Side-chain choices in a minibinder against a hydrogenase maturation protease

The target was a bacterial protein annotated as a hydrogenase maturation protease, and the sequence used may represent a single domain of it.

Target sequence: MANWLLELTTHGYLHMPAVLAERYFPSGVLVAFLRDNEIWLAPLRGPAAGGLLLKQRNARGDRSVLLSEVLPPPTPPGYRRAVWDEEHGVLRIARDPTLEHTS

The starting binder, a helical miniprotein of 94 residues: NKEEEKITKAEVKELAEELRTFRKLVSDSDDLEELQDYGYMGLQLYKITIAVKKKAEAAGSEGMKEPVKKLKKLEKQFKELLKYIARKIKKAEQ

Predicted complex (target, then binder):
């Protein structure tokens, strides 16, 4: 079971390493929602209502997605544990930061 | 084709929100590596805006007229932002 540590920035961008994005979000489009006190990201096959875009951040292919409209204010910035849930086909991200060095 | 119009309107809203947020990120940065990242992200947003606009134009429905107008405006704004990022990158390179 693969675990990641993902940064949510102060401006509401979730950063995602290239290997994670390529493996689970090959279309570059996803939907985000809150469930069970987590942020769930589900891959989409293409544009749809509520679809969010993963944007390339650098030459290595690391990505970023703006989550500000999905997240309830306030959602503090910081690093969050994330795990791929094979049963539901989603990336599950802890709603609260795992490190107490917020902001 | 009301579902398609709903999706396009949502895409316009998302792009507008990203433009607002992204301008602040670019404005606040003087770090070369950050600005280079922002260049990649800005180019993606620009390309996405054009793609959404072309899809909406091809649909041609009456309900797409207002979204297309907004997308044309967003396209110009993202293009201007890319020029701004390029200028900041040049300054950071010295």
């Amino acid at each position: 079971m693969a675990n990641w540590l993902l940064e949510l920035t102060t401006h509401g961008y979730l950063h995602m390493p290239a290997v994670l994005a390529e493996r689970y979000f090959p279309s570059g489009v996803l939907v985000a929602f809150l469930r069970d006190n987590e942020i769930w990201l589900a891959p989409l096959r293409g544009p749809a209502a509520g679809g969010l875009l993963l944007k390339q951040r650098n030459a290595r292919g690391d990505r970023s997605v703006l989550l500000s409209e999905v997240l309830p204010p306030p959602t503090p910035p910081g690093y969050r544990r994330a795990v791929w849930d094979e049963e539901h086909g989603v990336l599950r991200i802890a709603r609260d930061p795992t490190l107490e060095h917020t902001s | 084709n009301k579902e398609e119009e709903k999706i396009t309107k949502a895409e316009v809203k998302e792009l507008a929100e990203e433009l607002r947020t992204f301008r602040k990120l670019v404005s606040d940065s003087d770090d070369l590596e950050e600005l280079q990242d922002y260049g990649y992200m800005g180019l993606q947003l620009y390309k996405i805006t054009i793609a959404v606009k072309k899809k909406a134009e091809a649909a041609g429905s009456e309900g797409m007229k207002e979204p297309v107008k907004k997308l044309k405006k967003l396209e110009k704004q993202f293009k201007e932002l890319l020029k701004y990022i390029a200028r900041k990158i040049k300054k950071a390179e010295q």

The site on the target consisted mostly of loops. These supplied His11, much of the stretch from Pro47 to Ala59, and Ser68 and Glu69, while strands contributed Tyr13, Ser64 and Leu66. None of the binders described here was made or assayed, so all structures and binding effects are predictions. Each round put a mutation into the best design so far, called the incumbent, and compared the variant with it.

Round 1 introduced Leu25His in the binder's first helix, and the mutation was predicted to improve binding. The starting design could not be placed reliably on the target, so the leucine had no contacts to compare. In the variant, His25 lay against the target's His11 and Tyr13 and formed a hydrogen bond to Tyr13. A flat, polar ring probably suited these neighbours better than a branched hydrocarbon did. This variant became the incumbent.

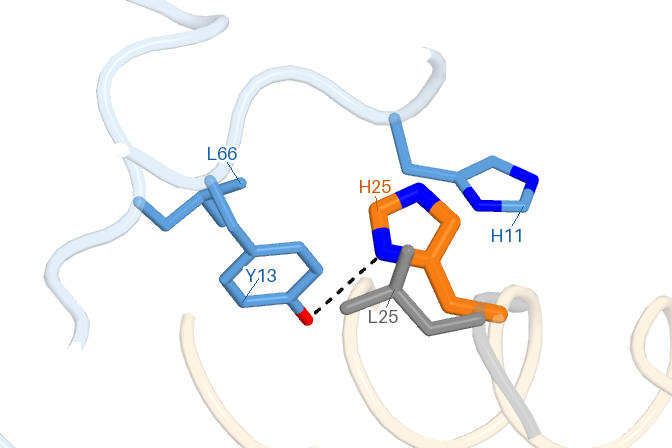
Leu25His, with the old side chain in gray laid onto the new pose, the new side chain in orange, and target His11, Tyr13 and Leu66 in blue. In every panel, a dashed line is a polar contact in that particular model; a bond that most other predictions lack is treated as absent in the text.

In round 2, Asp37His in the second helix was predicted to destabilize the complex severely. Asp37 had rested against the target's Arg57 and formed a salt bridge with it, whereas the histidine variant had no dependable binding geometry. Histidine is mostly uncharged at neutral pH, so the loss of that charge pairing was a likely cause. Asp37 stayed.

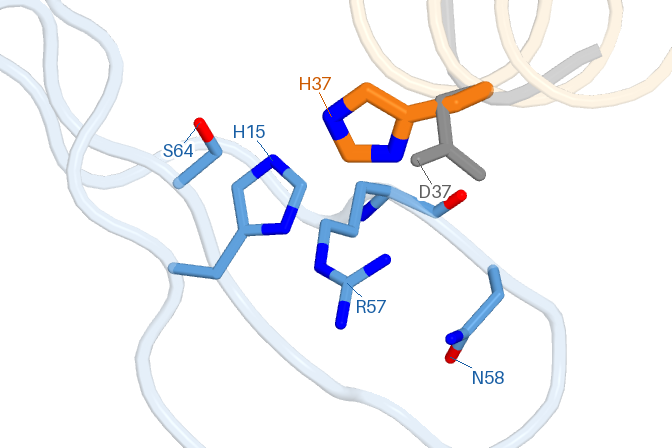
Asp37His, shown with target His15, Arg57, Asn58 and Ser64.

Round 3 tried Gln44Leu, also in the second helix, and the variant underperformed badly in silico. Gln44 had touched the target's Gln56 and hydrogen-bonded to its backbone. Leucine's side chain cannot make such a bond and may have left a polar backbone group covered but unpartnered. No convincing complex emerged, and the mutation was dropped.

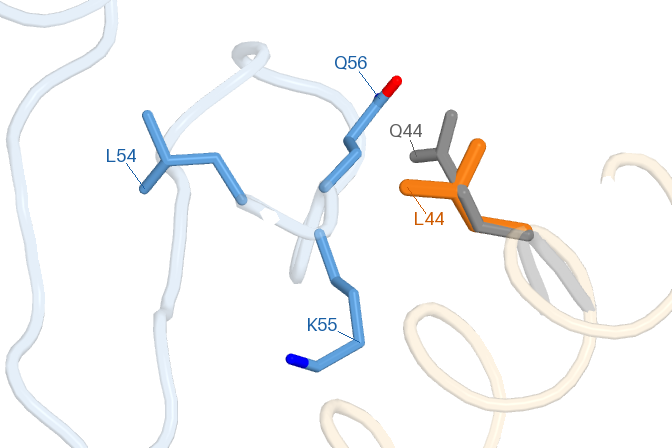
Gln44Leu beside target Leu54, Lys55 and Gln56.

Round 4 returned to the first helix with His25Ala, which was predicted to strengthen binding greatly. Alanine kept the contact with the target's His11 but gave up both the packing and the hydrogen bond with Tyr13. Meanwhile, the binder's Glu18 gained its own hydrogen bond to Tyr13 and a contact with target Leu66, and the binder's Asp28 gained a hydrogen bond to His11. Earlier in the helix, Glu11 lost its packing against target Pro47, as did Glu14 against target Leu53.

The small methyl group may have let the helix settle into a position where other residues found better partners. Counting only what position 25 lost would have given a misleading picture of this mutation. Ala25 was carried forward.

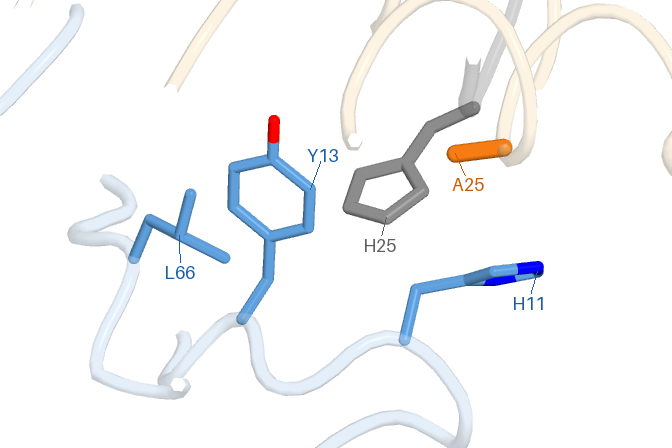
His25Ala with target His11, Tyr13 and Leu66.

For Glu18Tyr, in the first helix in round 5, the predicted effect was strongly negative. Glu18 had hydrogen-bonded to the target's Tyr13, lain against Lys55 and Leu66, and formed a salt bridge with Lys55. With tyrosine there, the binder's placement became uncertain. Tyrosine can still form hydrogen bonds, but its bulky, neutral ring was probably a poor substitute for a flexible acid next to a lysine. The incumbent was kept.

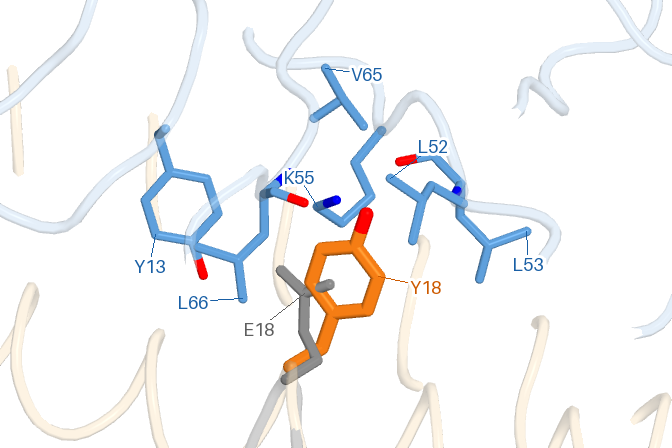
Glu18Tyr among target Tyr13, Leu52, Leu53, Lys55, Val65 and Leu66.

Round 6 made Glu11Asp, earlier in the same helix, and it was predicted to impair binding sharply. Glu11 had only grazed the target's Pro47, yet the aspartate variant had no well-defined bound arrangement. The contacts did not explain so large a loss. Aspartate keeps the charge but favors helices less than glutamate does, which may have contributed. Glu11 was retained.

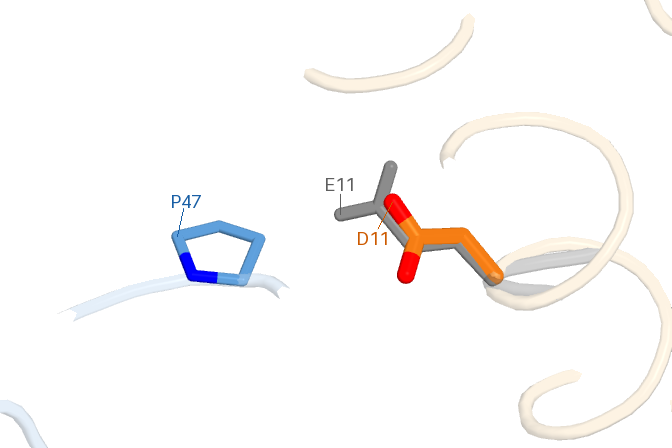
Glu11Asp near target Pro47.

Asp37Pro, in the second helix, came in round 7 and was predicted to weaken binding greatly. The aspartate's packing and salt bridge with target Arg57 gave way to a model too uncertain to interpret. Proline has no charge and lacks the backbone amide hydrogen used in helical hydrogen bonding. Since histidine had also fared poorly here, the missing acid was the simplest shared explanation, with helix distortion a possible extra cost. The incumbent stood.

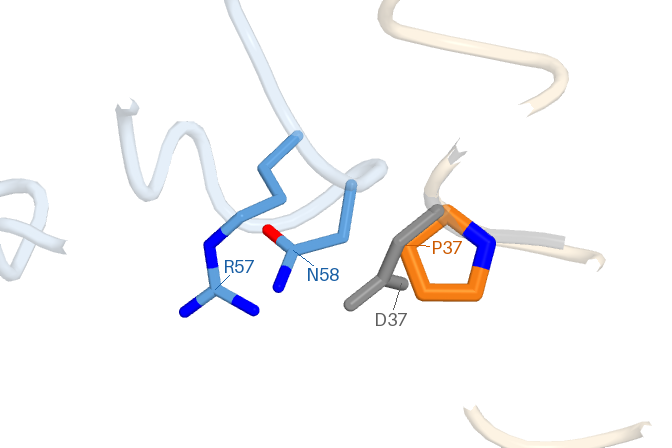
Asp37Pro alongside target Arg57 and Asn58.

In round 8, the variant with Gln44Asp in the second helix outperformed the incumbent in silico. Gln44 had been in contact with the target's Lys55 and Gln56. Asp44 no longer packed against Gln56, but it kept the hydrogen bond to that residue's backbone and the contact with Lys55. Elsewhere, the binder's Glu11 regained its packing against target Pro47.

A negative charge near Lys55 may have helped, although no salt bridge from Asp44 appeared in the model. Read together with the leucine result, this suggested that position 44 needed a polar group able to bond to the target's backbone. Asp44 joined Ala25 in the new incumbent.

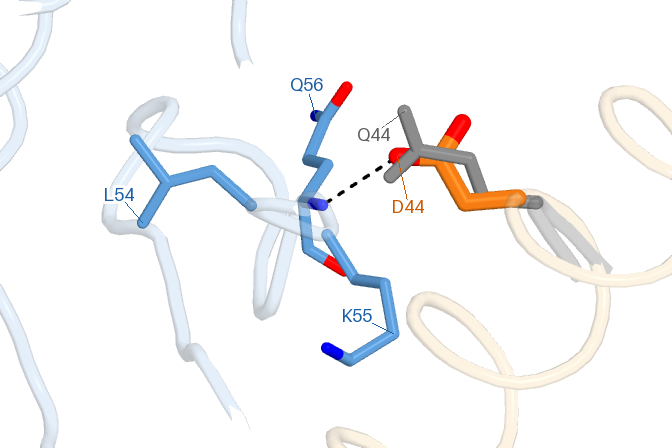
Gln44Asp with target Leu54, Lys55 and Gln56.

Round 9 placed Thr21Tyr in the first helix, a mutation predicted to destabilize the complex markedly. Thr21 had sat against the target's Leu66, while the tyrosine variant could not be positioned with any certainty. A long, rigid aromatic side chain may simply have been too large for the gap between the helix and the target's strand. It was not adopted.

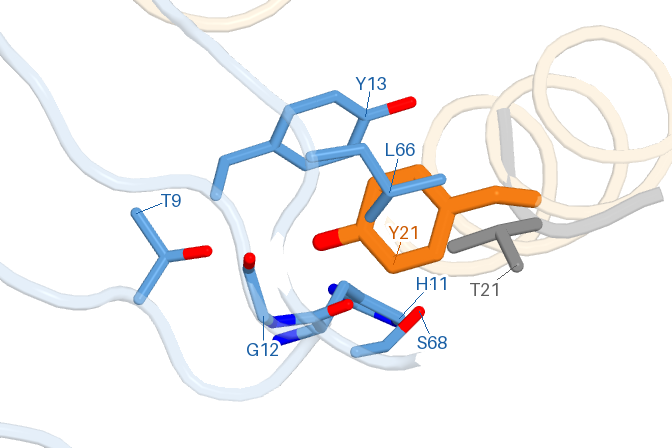
Thr21Tyr, shown with target Thr9, His11, Gly12, Tyr13, Leu66 and Ser68.

With Ala25Ile in the first helix, the round 10 variant underperformed in silico by a wide margin. Ala25 had nestled against the target's His11, and isoleucine left the binding geometry unresolved, just as leucine had in the starting design. The series pointed to a tight spot that suited alanine, could accommodate a flat histidine with its hydrogen bond, and disfavored branched hydrocarbons. Ala25 remained.

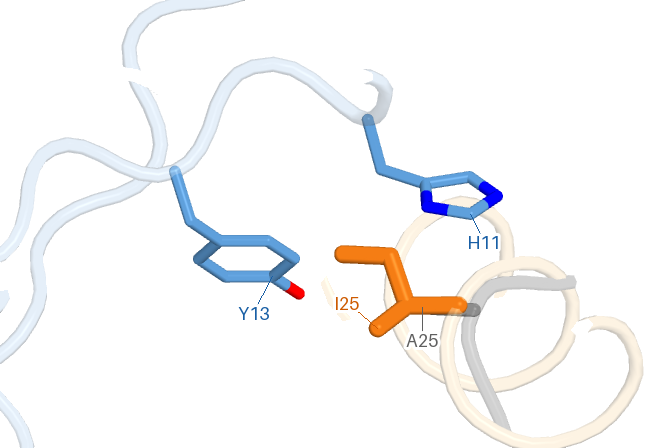
Ala25Ile next to target His11 and Tyr13.

Round 11 tested Leu15Phe in the first helix, and its predicted effect was large and negative. Leu15 had made only glancing contact with the target's Leu53, and the phenylalanine variant gave no trustworthy complex. That slight contact did not account for the result, though the broader ring might have disturbed packing within the binder or at the interface. The leucine was kept.

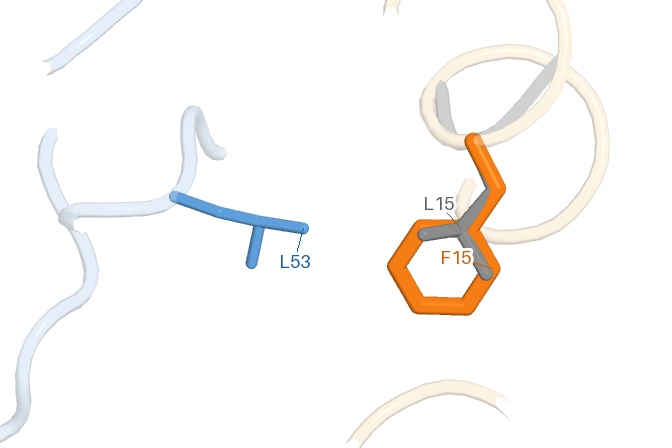
Leu15Phe near target Leu53.

In round 12, Tyr40Trp in the second helix left predicted binding essentially unchanged. Both side chains lay along the target's loop at Gln56, Arg57, Asn58 and Ala59. Either aromatic face apparently covered this surface adequately, and the larger ring system reached no new partners. The incumbent kept Tyr40.

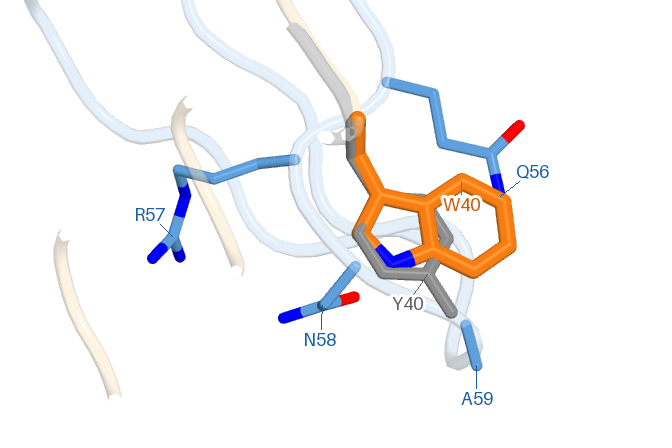
Tyr40Trp along target Gln56, Arg57, Asn58 and Ala59.

Leu45Lys, made in the second helix in round 13, was predicted to impair binding severely. Leu45 had leaned on the target's Lys55, whose long hydrocarbon stem can serve as a nonpolar packing surface. The lysine variant had no reliable placement, plausibly because the mutation removed a hydrophobic partner and brought like charges together. It was set aside.

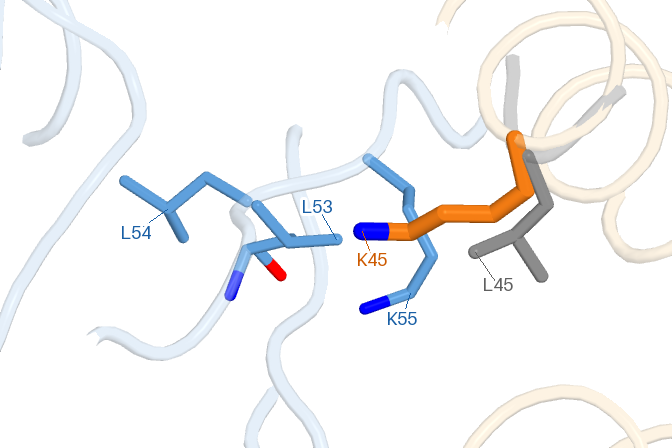
Leu45Lys beside target Leu53, Leu54 and Lys55.

Round 14 moved to the third helix with Pro67His, and the predicted effect was neutral. Neither residue made a persistent contact with the target. Replacing a proline can change the stability of a helix, but any such change brought no evident benefit to the modelled complex. Pro67 stayed in the incumbent.

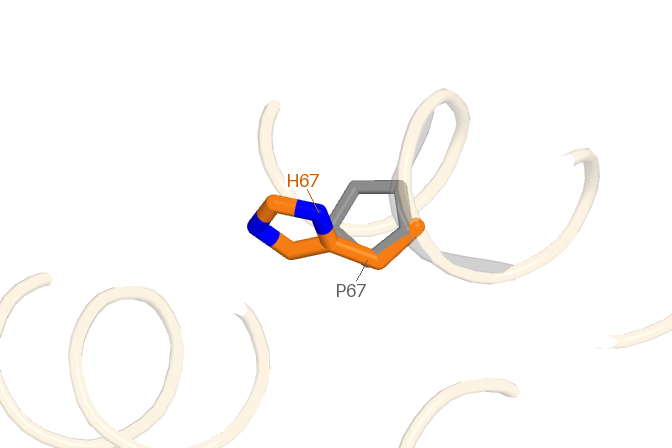
Pro67His in the binder, with no target residue close enough to be drawn.

In round 15, Thr21Ile in the first helix performed about as well as the incumbent in silico. Isoleucine touched the target's Leu66 as threonine had. Elsewhere, binder Glu18 gained packing against target Tyr13, but binder Glu14 came close to the like-charged target Glu69, and binder Glu11 lost its packing on target Pro47. These shifts may have offset one another. Threonine and isoleucine are both compact and branched at the beta carbon, so the contrast with tyrosine suggested that size and shape mattered more here than polarity. Thr21 was retained.

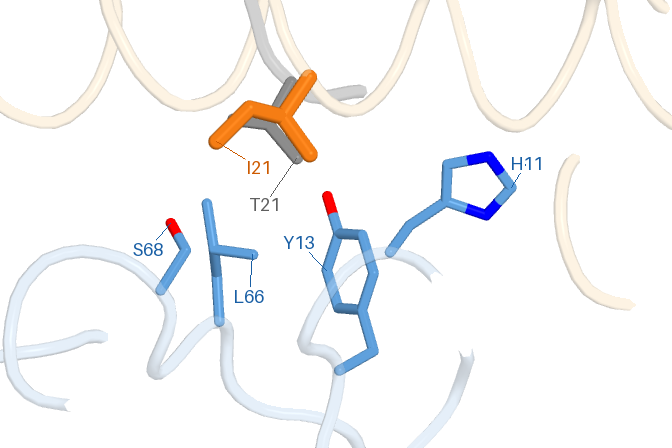
Thr21Ile with target His11, Tyr13, Leu66 and Ser68.

Round 16 brought Ile7Val, near the start of the first helix, which was predicted neither to strengthen nor to weaken binding appreciably. Ile7 had rested on the target's Pro47, and valine touched both Pro47 and Ala48. Either branched nonpolar residue seemed adequate for this loop, and the added contact gave no clear advantage. The incumbent was unchanged.

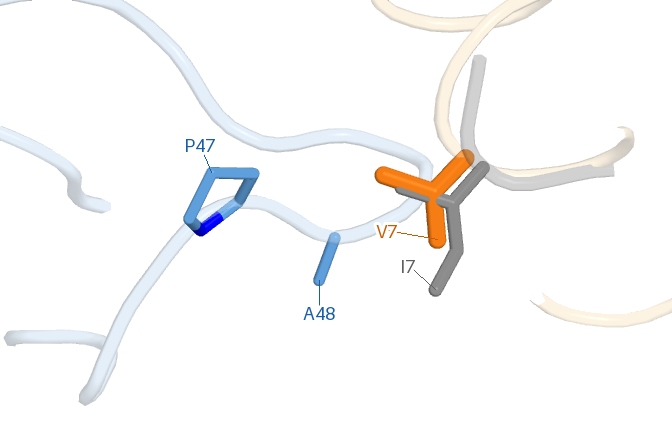
Ile7Val beside target Pro47 and Ala48.

In round 17, Met41Glu in the second helix was predicted to weaken binding drastically. Met41 had fitted among the target's Tyr13, Lys55, Arg57 and Ser64, while its backbone hydrogen-bonded to the backbone of Gln56. The glutamate variant yielded no credible bound arrangement. An acid might seem a natural partner for lysine and arginine, but methionine was probably using their nonpolar stems and the tyrosine ring. Stripping water from a charged group to fit such a niche is costly. Met41 was kept.

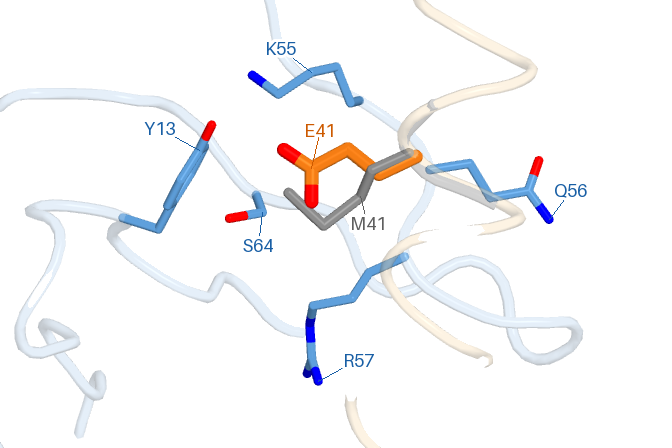
Met41Glu among target Tyr13, Lys55, Gln56, Arg57 and Ser64.

The best design of the series was the incumbent from round 8, which differed from the start by Leu25Ala/Gln44Asp. It far outperformed the starting design in silico, and its interface was predicted with confidence.

Final sequence: NKEEEKITKAEVKELAEELRTFRKAVSDSDDLEELQDYGYMGLDLYKITIAVKKKAEAAGSEGMKEPVKKLKKLEKQFKELLKYIARKIKKAEQ

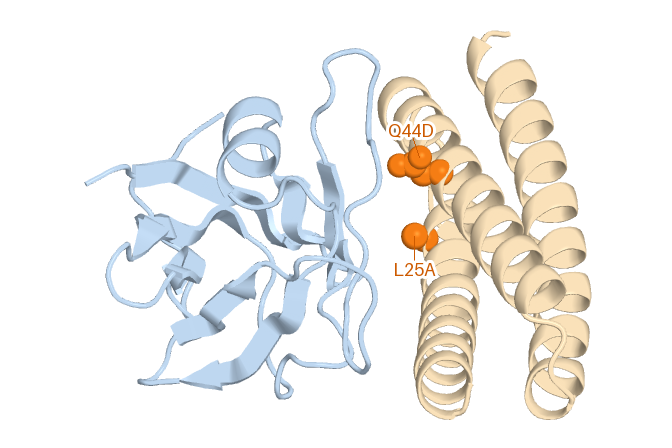
The whole final complex, with the target in pale blue, the binder in pale orange, and the Leu25Ala/Gln44Asp side chains as orange spheres.

Taken together, the predictions favored a binder whose first two helices carried acids at specific places opposite the target's basic loop. Glu18 paired with target Lys55 and hydrogen-bonded to Tyr13, Asp37 paired with target Arg57, and Asp44 bonded to the backbone of target Gln56, ranking above glutamine at that position. Around these acids, the models favored uncharged packing surfaces: methionine at 41, leucine at 45, and tyrosine or tryptophan at 40, with Ile48 also resting on target Leu53.

Along the first helix, the predictions preferred modest size. Alanine did best at 25, opposite target His11 and near the hydrogen bond made by binder Asp28. Threonine or isoleucine served at 21, and isoleucine or valine at 7. The changes to avoid, on this computed evidence, were branched hydrocarbons at 25, the aromatic replacements tried at 15, 18 and 21, loss of the acid at 37, leucine at 44, glutamate at 41 and lysine at 45. Shortening Glu11 to aspartate was also strongly disfavored, so even a lightly engaged position was not necessarily free to vary.